The target is a winged helix-turn-helix domain-containing protein from Haloarchaeobius: MSAHQSFDPPLTQALAYPARVAILGILVERHDERLGASEVATEADLSPSTFHDHRDALIGLGLMEKHDGEGYPSYSLADTEQTAILRELNTVLSRLYAEQEDFSASVEEFVE

The starting design is a 63-residue minibinder: MSKKELLELLKDPFGAAVAILYIIFNKNEDDGDDDDDDDEEDFKKQLEKAKKVIKELKSLLKN

Structure prediction before any mutation:
């Protein structure tokens, strides 16, 4: 499927790339932390060059925030309406998955 | 994103969050019929749908 829609929400544009999904997952899980570039790239299993490309794209989309204040640059999830929705979904689904066996089948039915 | 890739994401809760948002944002298959500047209205509708899905999921947290 072509992703040539020019006016997609920033989150939609990011979710089409597995590497960006992996990065966002780390940032959502650790949303109250500031993470180094090497730490995020390693957890996402990305090469430095691939991470740098997706990092720059996520910052440009307003989904990721760079902190240059002290020491090495660090990164965190931006605070926007879209990222808040992603965080809230992750929290609710994490609880549902943990508390209800086979909840993934209910999500699969929704996706269909 | 293919159906196979979506199903792979459903193995964990963050993947499920991504899959749900992907479906909400792409659900009507409007591949080029909208050549007006109504994208802001569509975006607001997509966000409202996502909030409704969150409410539905929260209602399932009976315990």
């Amino acid at each position: 499927m072509s992703a040539h829609q020019s006016f997609d929400p920033p989150l939609t544009q990011a979710l089409a790339y597995p590497a960006r999904v992996a990065i966002l997952g780390i940032l959502v899980e650790r949303h109250d932390e500031r993470l180094g570039a090497s730490e995020v790239a390693t957890e996402a299993d990305l090469s430095p060059s691939t991470f740098h490309d997706h990092r720059d794209a996520l910052i440009g989309l307003g989904l990721m925030e760079k902190h240059d204040g002290e020491g090495y640059p660090s990164y965190s999830l931006a605070d926007t309406e879209q990222t808040a929705i992603l965080r809230e979904l992750n929290t609710v689904l994490s609880r549902l998955y943990a508390e209800q066996e086979d909840f993934s089948a209910s999500v699969e039915e929704f996706v269909e | 994103m293919s159906k196979k890739e979506l199903l792979e994401l459903l193995k964990d809760p963050f993947g499920a969050a991504v899959a749900i948002l992907y479906i909400i944002f792409n659900k009507n298959e409007d591949d080029g019929d909208d050549d007006d500047d109504d994208d802001e209205e569509d975006f607001k509708k997509q966000l409202e749908k996502a909030k409704k899905v969150i409410k539905e999921l929260k209602s399932l947290l009976k315990n």

The site is largely helical and hydrophobic, spanning target residues near the N-terminus and from Glu81 onward. The binder's first helix meets target Tyr97, Val107 and Glu108, its second reaches from Leu11 and Val21 across to Leu93 and Phe110, and its third follows Glu81 to Phe103. All structures and binding effects here are computed, not measured. Swaps always name binder residues, and the partners they touch are the target's.

The first variant is L10I+E29K. Leu10 lies against Val107 and Glu108, its backbone hydrogen-bonded to Tyr97, while Glu29 has no steady partner. Predicted affinity is higher, making this the current lead. Ile10 keeps the same contacts and Lys29 forms a salt bridge with Asp8, so turning a repulsive charge into a complementary one may be what helps.

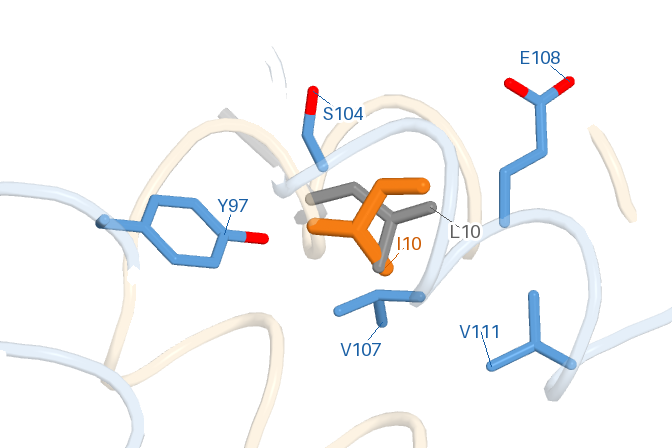
L10I near target Tyr97, Val107 and Glu108, with the old side chain gray, the new one orange and target residues blue. These views use one predicted model apiece and draw its polar contacts as dashes; the description keeps to bonds found in a majority of the models.

F14H+K51W+L61F alters Phe14, nestled among Val21, Leu24, Gly25, Val28, Leu86 and Asn90; Lys51, paired with Glu81; and Leu61, beside Val92, Arg95 and Leu96. The variant scores far below the lead and cannot be placed reliably. A polar histidine in a greasy pocket and a forfeited salt bridge are both plausible causes.

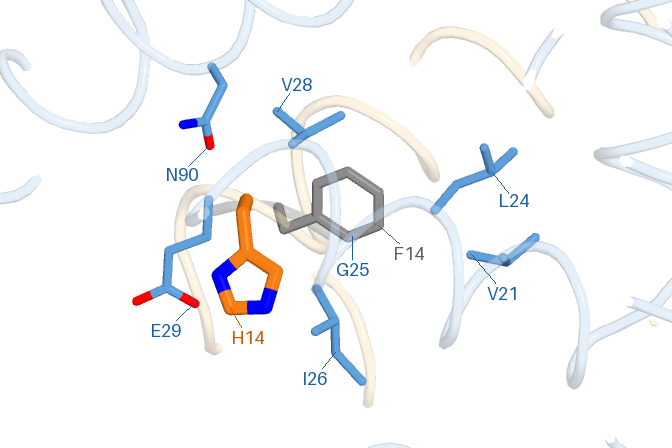
F14H among target Val21, Leu24, Gly25, Val28 and Asn90.

F14W+F25L+Q46A revisits that pocket, along with Phe25, which touches Pro9 and Leu11, and Gln46, which grazes Pro9. The set is predicted to boost binding and becomes the lead. Trp14 keeps the pocket contacts and adds a hydrogen bond to the Val21 backbone, which a phenylalanine ring cannot donate. Leu25 meets Leu11 and Thr12, and Ala46 touches nothing. The indole is an attractive explanation, though it is not tested alone.

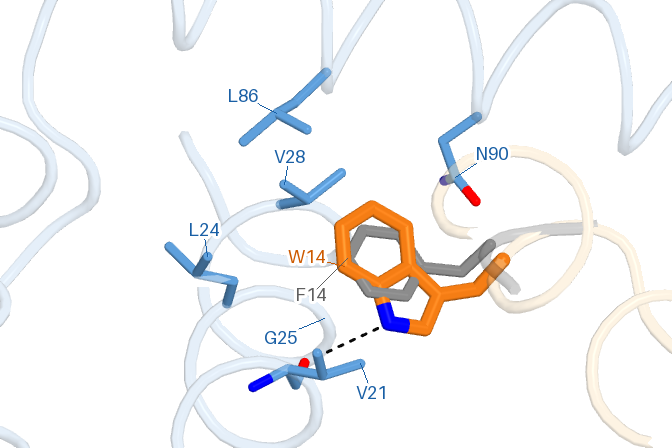
F14W with target Val21, Leu24, Val28, Leu86 and Asn90.

In M1A+A19E+L25F+D36N, Met1 and Ala19 only brush Leu15 and Val111, Leu25 contacts Leu11 and Thr12, and Asp36 hydrogen-bonds to His4. Predicted affinity is lower. Phe25 retains only Leu11 and the other new residues have no steady partners, so small losses may add up.

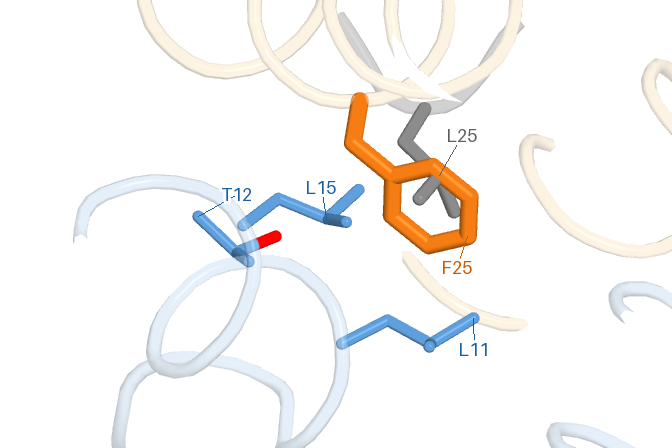
L25F beside target Leu11, Thr12 and Leu15.

Y22W+F43Q replaces Tyr22, at the fringe of Leu15, and Phe43, which covers Phe7, Pro9, Pro10 and Gln82. Predicted binding is about unchanged, and the lead stays. Trp22 reaches Thr12, Leu15 and Ala16, while Gln43 keeps Pro9 and hydrogen-bonds to Gln82. These gains may just offset the lost aromatic packing.

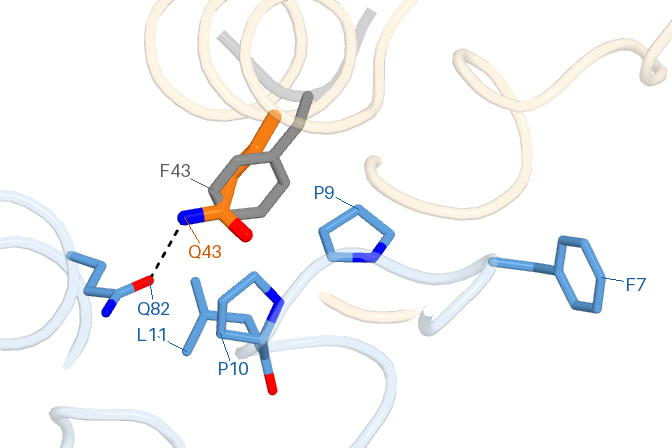
F43Q near target Phe7, Pro9, Pro10 and Gln82.

A19Y+Y22H+K58R changes two marginal contacts, Ala19 with Val111 and Tyr22 with Leu15, plus Lys58, which lies on Val92 and pairs with Glu88. This scores below the lead. Tyr19 finds Val107, but His22 has no partner and Arg58 loses the salt bridge. Keeping a charge does not guarantee keeping its geometry.

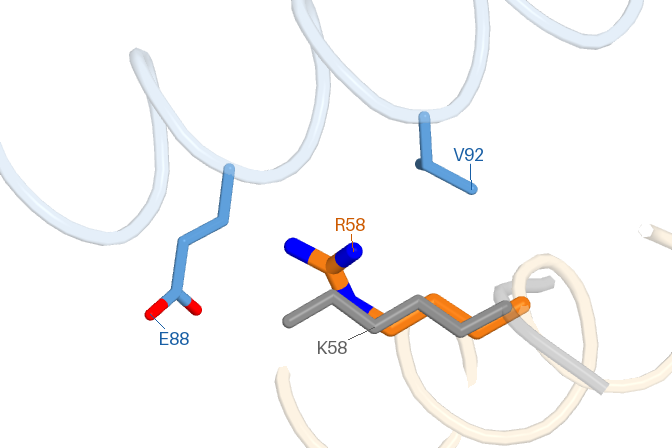
K58R next to target Glu88 and Val92.

W14F+I20N swaps the pocket tryptophan and Ile20, which sits against Leu93, Val107 and Phe110. Predicted affinity is far lower, with no dependable binding mode. Earlier designs dock with Phe14, so suspicion falls mainly on Asn20, an amide facing a hydrophobic patch.

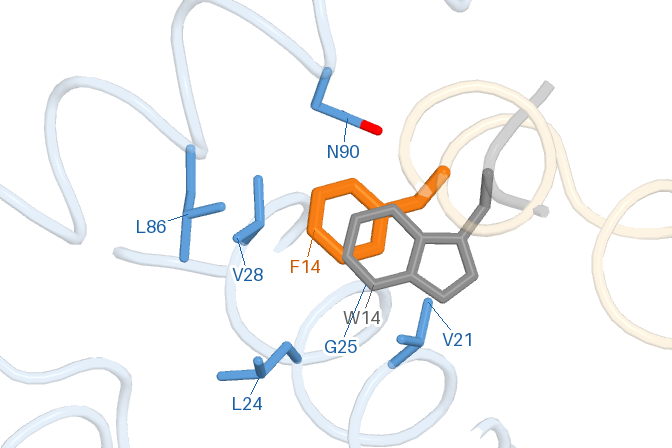
W14F amid target Val21, Leu24, Val28 and Asn90.

D36Y+K58V removes Asp36, the partner of His4, and Lys58, the partner of Glu88. It is predicted to diminish binding sharply. The binder shifts on the target, leaving Tyr36 unengaged and Val58 against Leu96 and Phe103. New salt bridges from Lys44 and Lys51 apparently fail to compensate for the original polar anchors.

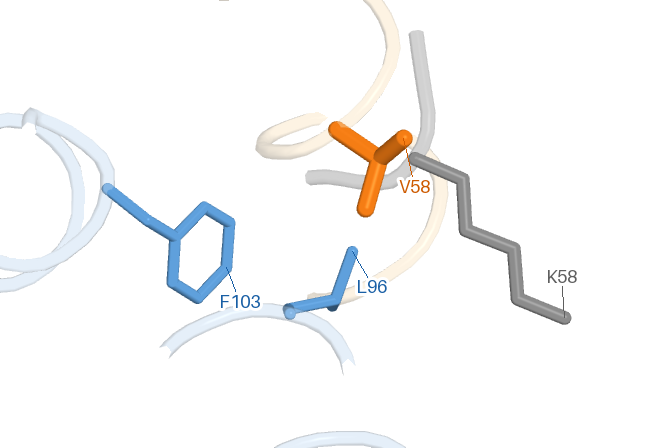
K58V with target Leu96 and Phe103, the old binder laid onto the new pose.

L57I+L60I exchanges two leucines in the third helix for their isomer. Leu57 touches Val92, Leu93, Leu96 and Phe103; Leu60 touches Phe103 and makes a backbone hydrogen bond to Gln100. The pair scores far below the lead. Both positions lose Phe103, and the Gln100 bond disappears. Isoleucine branches closer to the backbone, which probably suits neither this surface nor the helix.

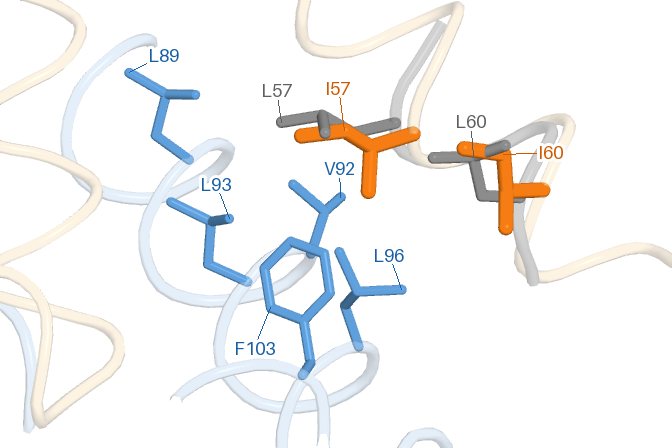
L57I+L60I facing target Val92, Leu93, Leu96 and Phe103.

P13L+W14S+F43M+L60Y changes Pro13, set against Leu93, Ser94 and Tyr97, together with the pocket's Trp14, Phe43 over Pro9 and Leu60 on Phe103. Predicted affinity is much lower, and no trustworthy complex emerges. Serine would leave the pocket mostly empty, although any of the swaps could contribute.

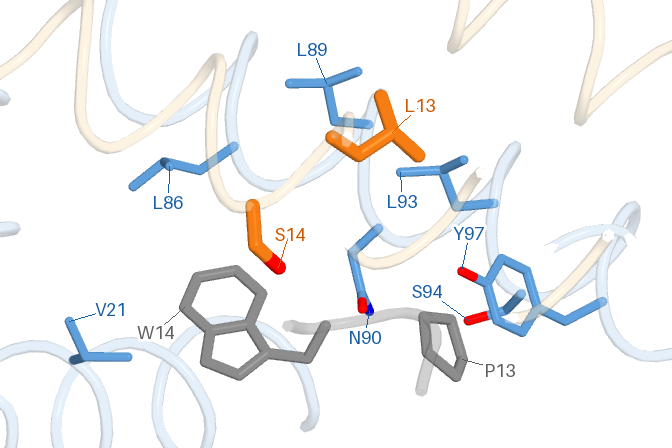
W14S and P13L near target Val21, Asn90, Leu93 and Tyr97, with the variant laid onto the earlier design's pose.

D12T+Y22W+D39P+F43Q repeats the earlier swaps of Tyr22, near Leu15, and Phe43, over Pro9, adding Asp12 and Asp39, which skim Tyr97 and Phe7. This scores above the lead and replaces it. Thr12 stays peripheral, Trp22 again covers Thr12, Leu15 and Ala16 of the target, and Pro39 rests on Phe7 and Asp8. Gln43 now hydrogen-bonds to the Leu11 backbone as well as Gln82. Since Y22W+F43Q alone is neutral, the added swaps matter, perhaps because proline seats the start of the third helix better.

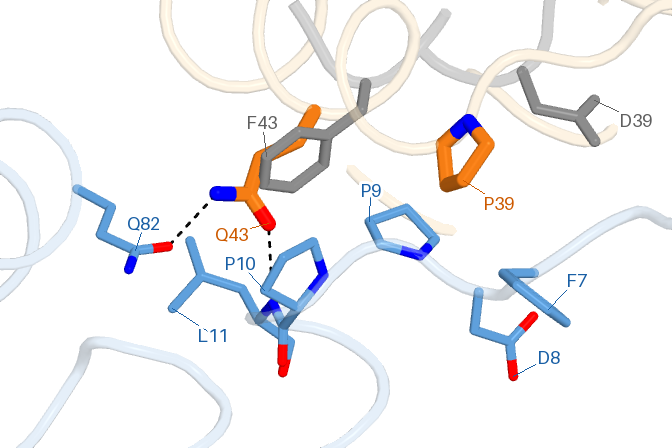
F43Q and D39P alongside target Phe7, Asp8, Pro9, Leu11 and Gln82.

I10Q+P13D+D36N+L60Q involves Ile10 on Val107 and Glu108, Pro13 on Leu93, Ser94 and Tyr97, the now unengaged Asp36, and Leu60 on Phe103. It is predicted to diminish binding. Asp13 gains a hydrogen bond to Ser94, but Gln10 loses Glu108 and Gln60 trades Phe103 for Phe110. Burying polar groups probably costs more than the new bond returns.

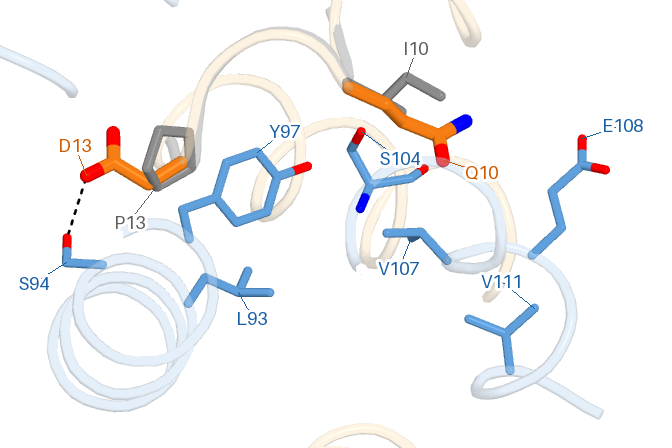
P13D and I10Q near target Leu93, Ser94, Tyr97 and Val107.

I20L+Q43D+K51G+L57M alters Ile20 on Leu93, Val107 and Phe110, the hydrogen-bonding Gln43, Lys51 on Glu81 and Ile85, and Leu57 in the Phe103 patch. Predicted affinity is far lower. Leu20 keeps its partners, but Asp43 loses its hydrogen bonds, Gly51 the salt bridge and Met57 the Phe103 contact. Glycine may also loosen the helix.

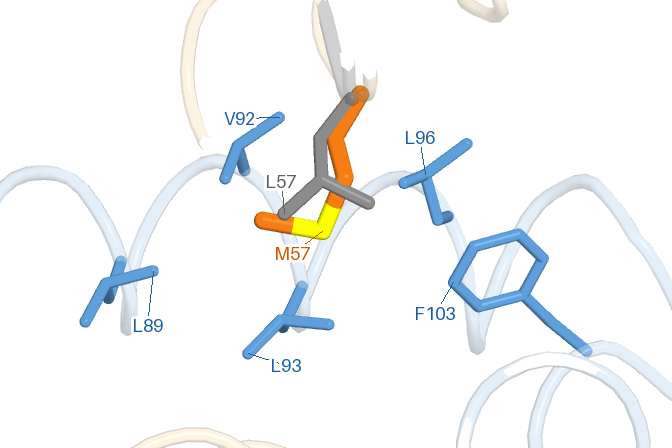
L57M by target Val92, Leu93, Leu96 and Phe103.

In K11M+T12F+D35K+Q43I, binder Lys11 and Thr12 hardly reach Tyr97, Asp35 touches nothing, and Gln43 bonds to Leu11 and Gln82. The variant scores below the lead. Ile43 keeps only Pro9 while the other positions remain peripheral, which points to the missing amide.

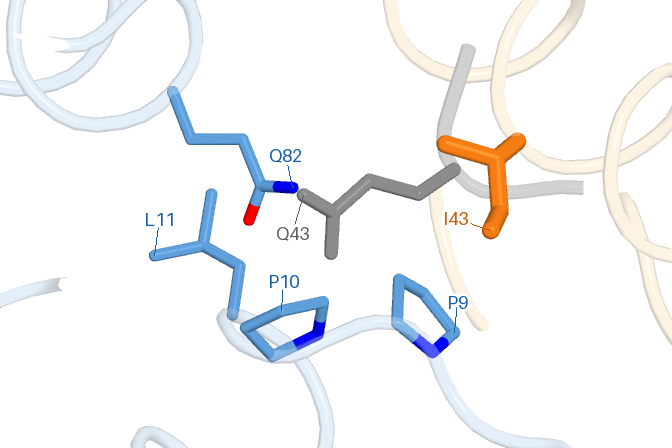
Q43I with target Pro9, Pro10, Leu11 and Gln82.

P39N+I54L+L57F+L61F swaps Pro39 on Phe7 and Asp8, Ile54 on Ile85, Glu88 and Leu89, and Leu57 and Leu61, both against Val92 and Leu96. Predicted affinity is lower. Asn39 hydrogen-bonds to the Phe7 backbone and Phe61 keeps its partners, but Leu54 trades Ile85 for Val92 and Phe57 loses Phe103. A poorer fit along the third helix is the likely cost.

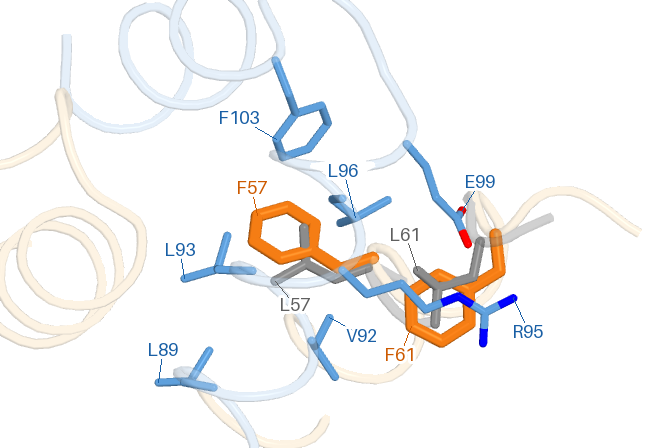
L57F+L61F against target Val92, Leu93, Arg95, Leu96 and Phe103.

N28A+D38T+D42I+K44E changes Asn28, Asp38 and Lys44, none with a steady partner, and Asp42, which grazes Pro9. It is predicted to boost binding and takes over as lead. The only new contact is Ile42 against Pro9, a sensible nonpolar match. The other swaps may act through the binder's fold or charge, which contacts do not reveal.

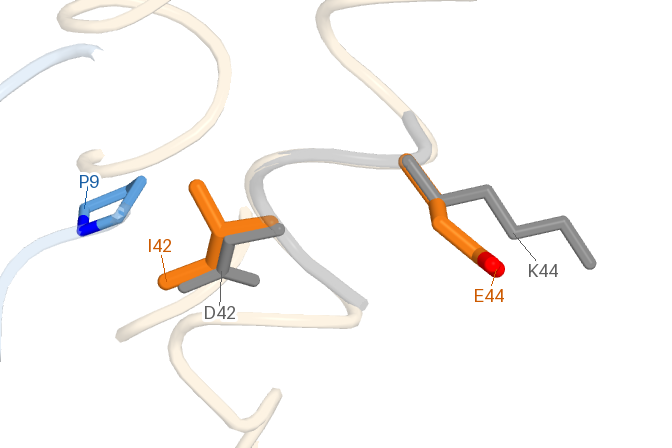
D42I and K44E, shown with target Pro9.

T12M+A16I+A50M+L57Y enlarges binder Thr12 near Tyr97, Ala16 against Leu93, Tyr97 and Val107, Ala50 near Ile85, and Leu57 in the Phe103 patch. It scores far below the lead. Ile16 adds Phe103, Met50 reaches Ile85 and Leu89, and Tyr57 keeps its partners. Yet Ile10 loses its Tyr97 bond, Pro13 loses Leu93 and Trp14 loses Val21, suggesting that the extra bulk pries neighboring contacts apart.

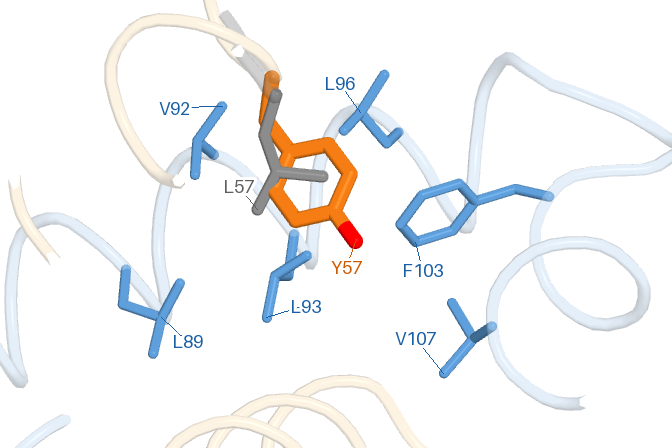
L57Y among target Val92, Leu93, Leu96 and Phe103.

I10L+W14F+Q43F restores starting residues in place of Ile10 on Val107 and Glu108, Trp14 in its pocket, and Gln43 by Leu11 and Gln82. Predicted affinity is far lower. Leu10 keeps its contacts, and Phe14 gains a backbone bond to Asn90, but the side-chain hydrogen bonds from positions 14 and 43 vanish. Those bonds probably matter in combination.

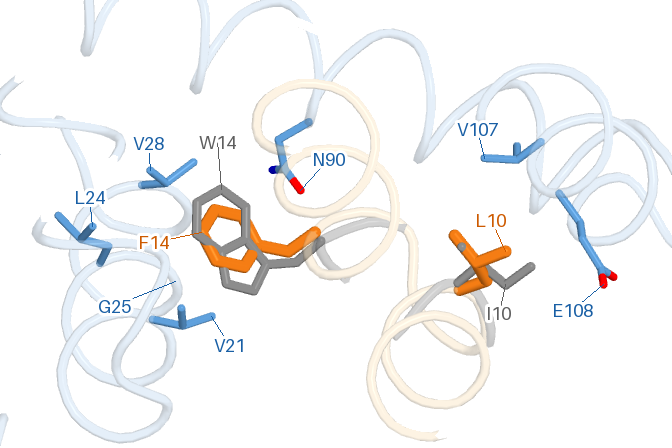
W14F and I10L with target Val21, Val28, Asn90, Val107 and Glu108.

The best design is the lead reached with N28A+D38T+D42I+K44E: MSKKELLELIKTPWGAAVAILWIILNKAKDDGDDDDDTPEEIQEKALEKAKKVIKELKSLLKN

It also carries L10I+E29K, F14W+F25L+Q46A and D12T+Y22W+D39P+F43Q. It scores far above the start, with a confidently predicted interface.

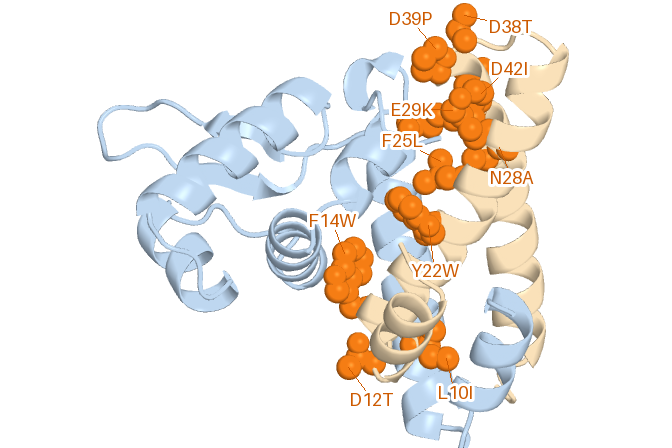
The final complex, with the target pale blue, the binder pale orange and side chains that differ from the start as orange spheres.

The predictions favor a snug hydrophobic interface with a few well-placed polar groups, though most evidence comes from combined swaps. Binder position 14 wants a large aromatic, preferably tryptophan, to fill the pocket and bond to the target's Val21 backbone. Ile10, Pro13, a small Ala16 and an aliphatic residue at 20 suit the surface around target Leu93, Tyr97 and Val107. Along the third helix, the favored residues are Ile54 and leucines at 57, 60 and 61, with Lys51 opposite target Glu81 and lysine at 58. Toward the target's N-terminus, the predictions favor Trp22, Leu25, Pro39 and Ile42 for packing, accompanied by Gln43 for hydrogen bonding. They argue against polar residues on the hydrophobic patches, a small residue at 14, added bulk where the fit is already close, and assuming that similar side chains are interchangeable.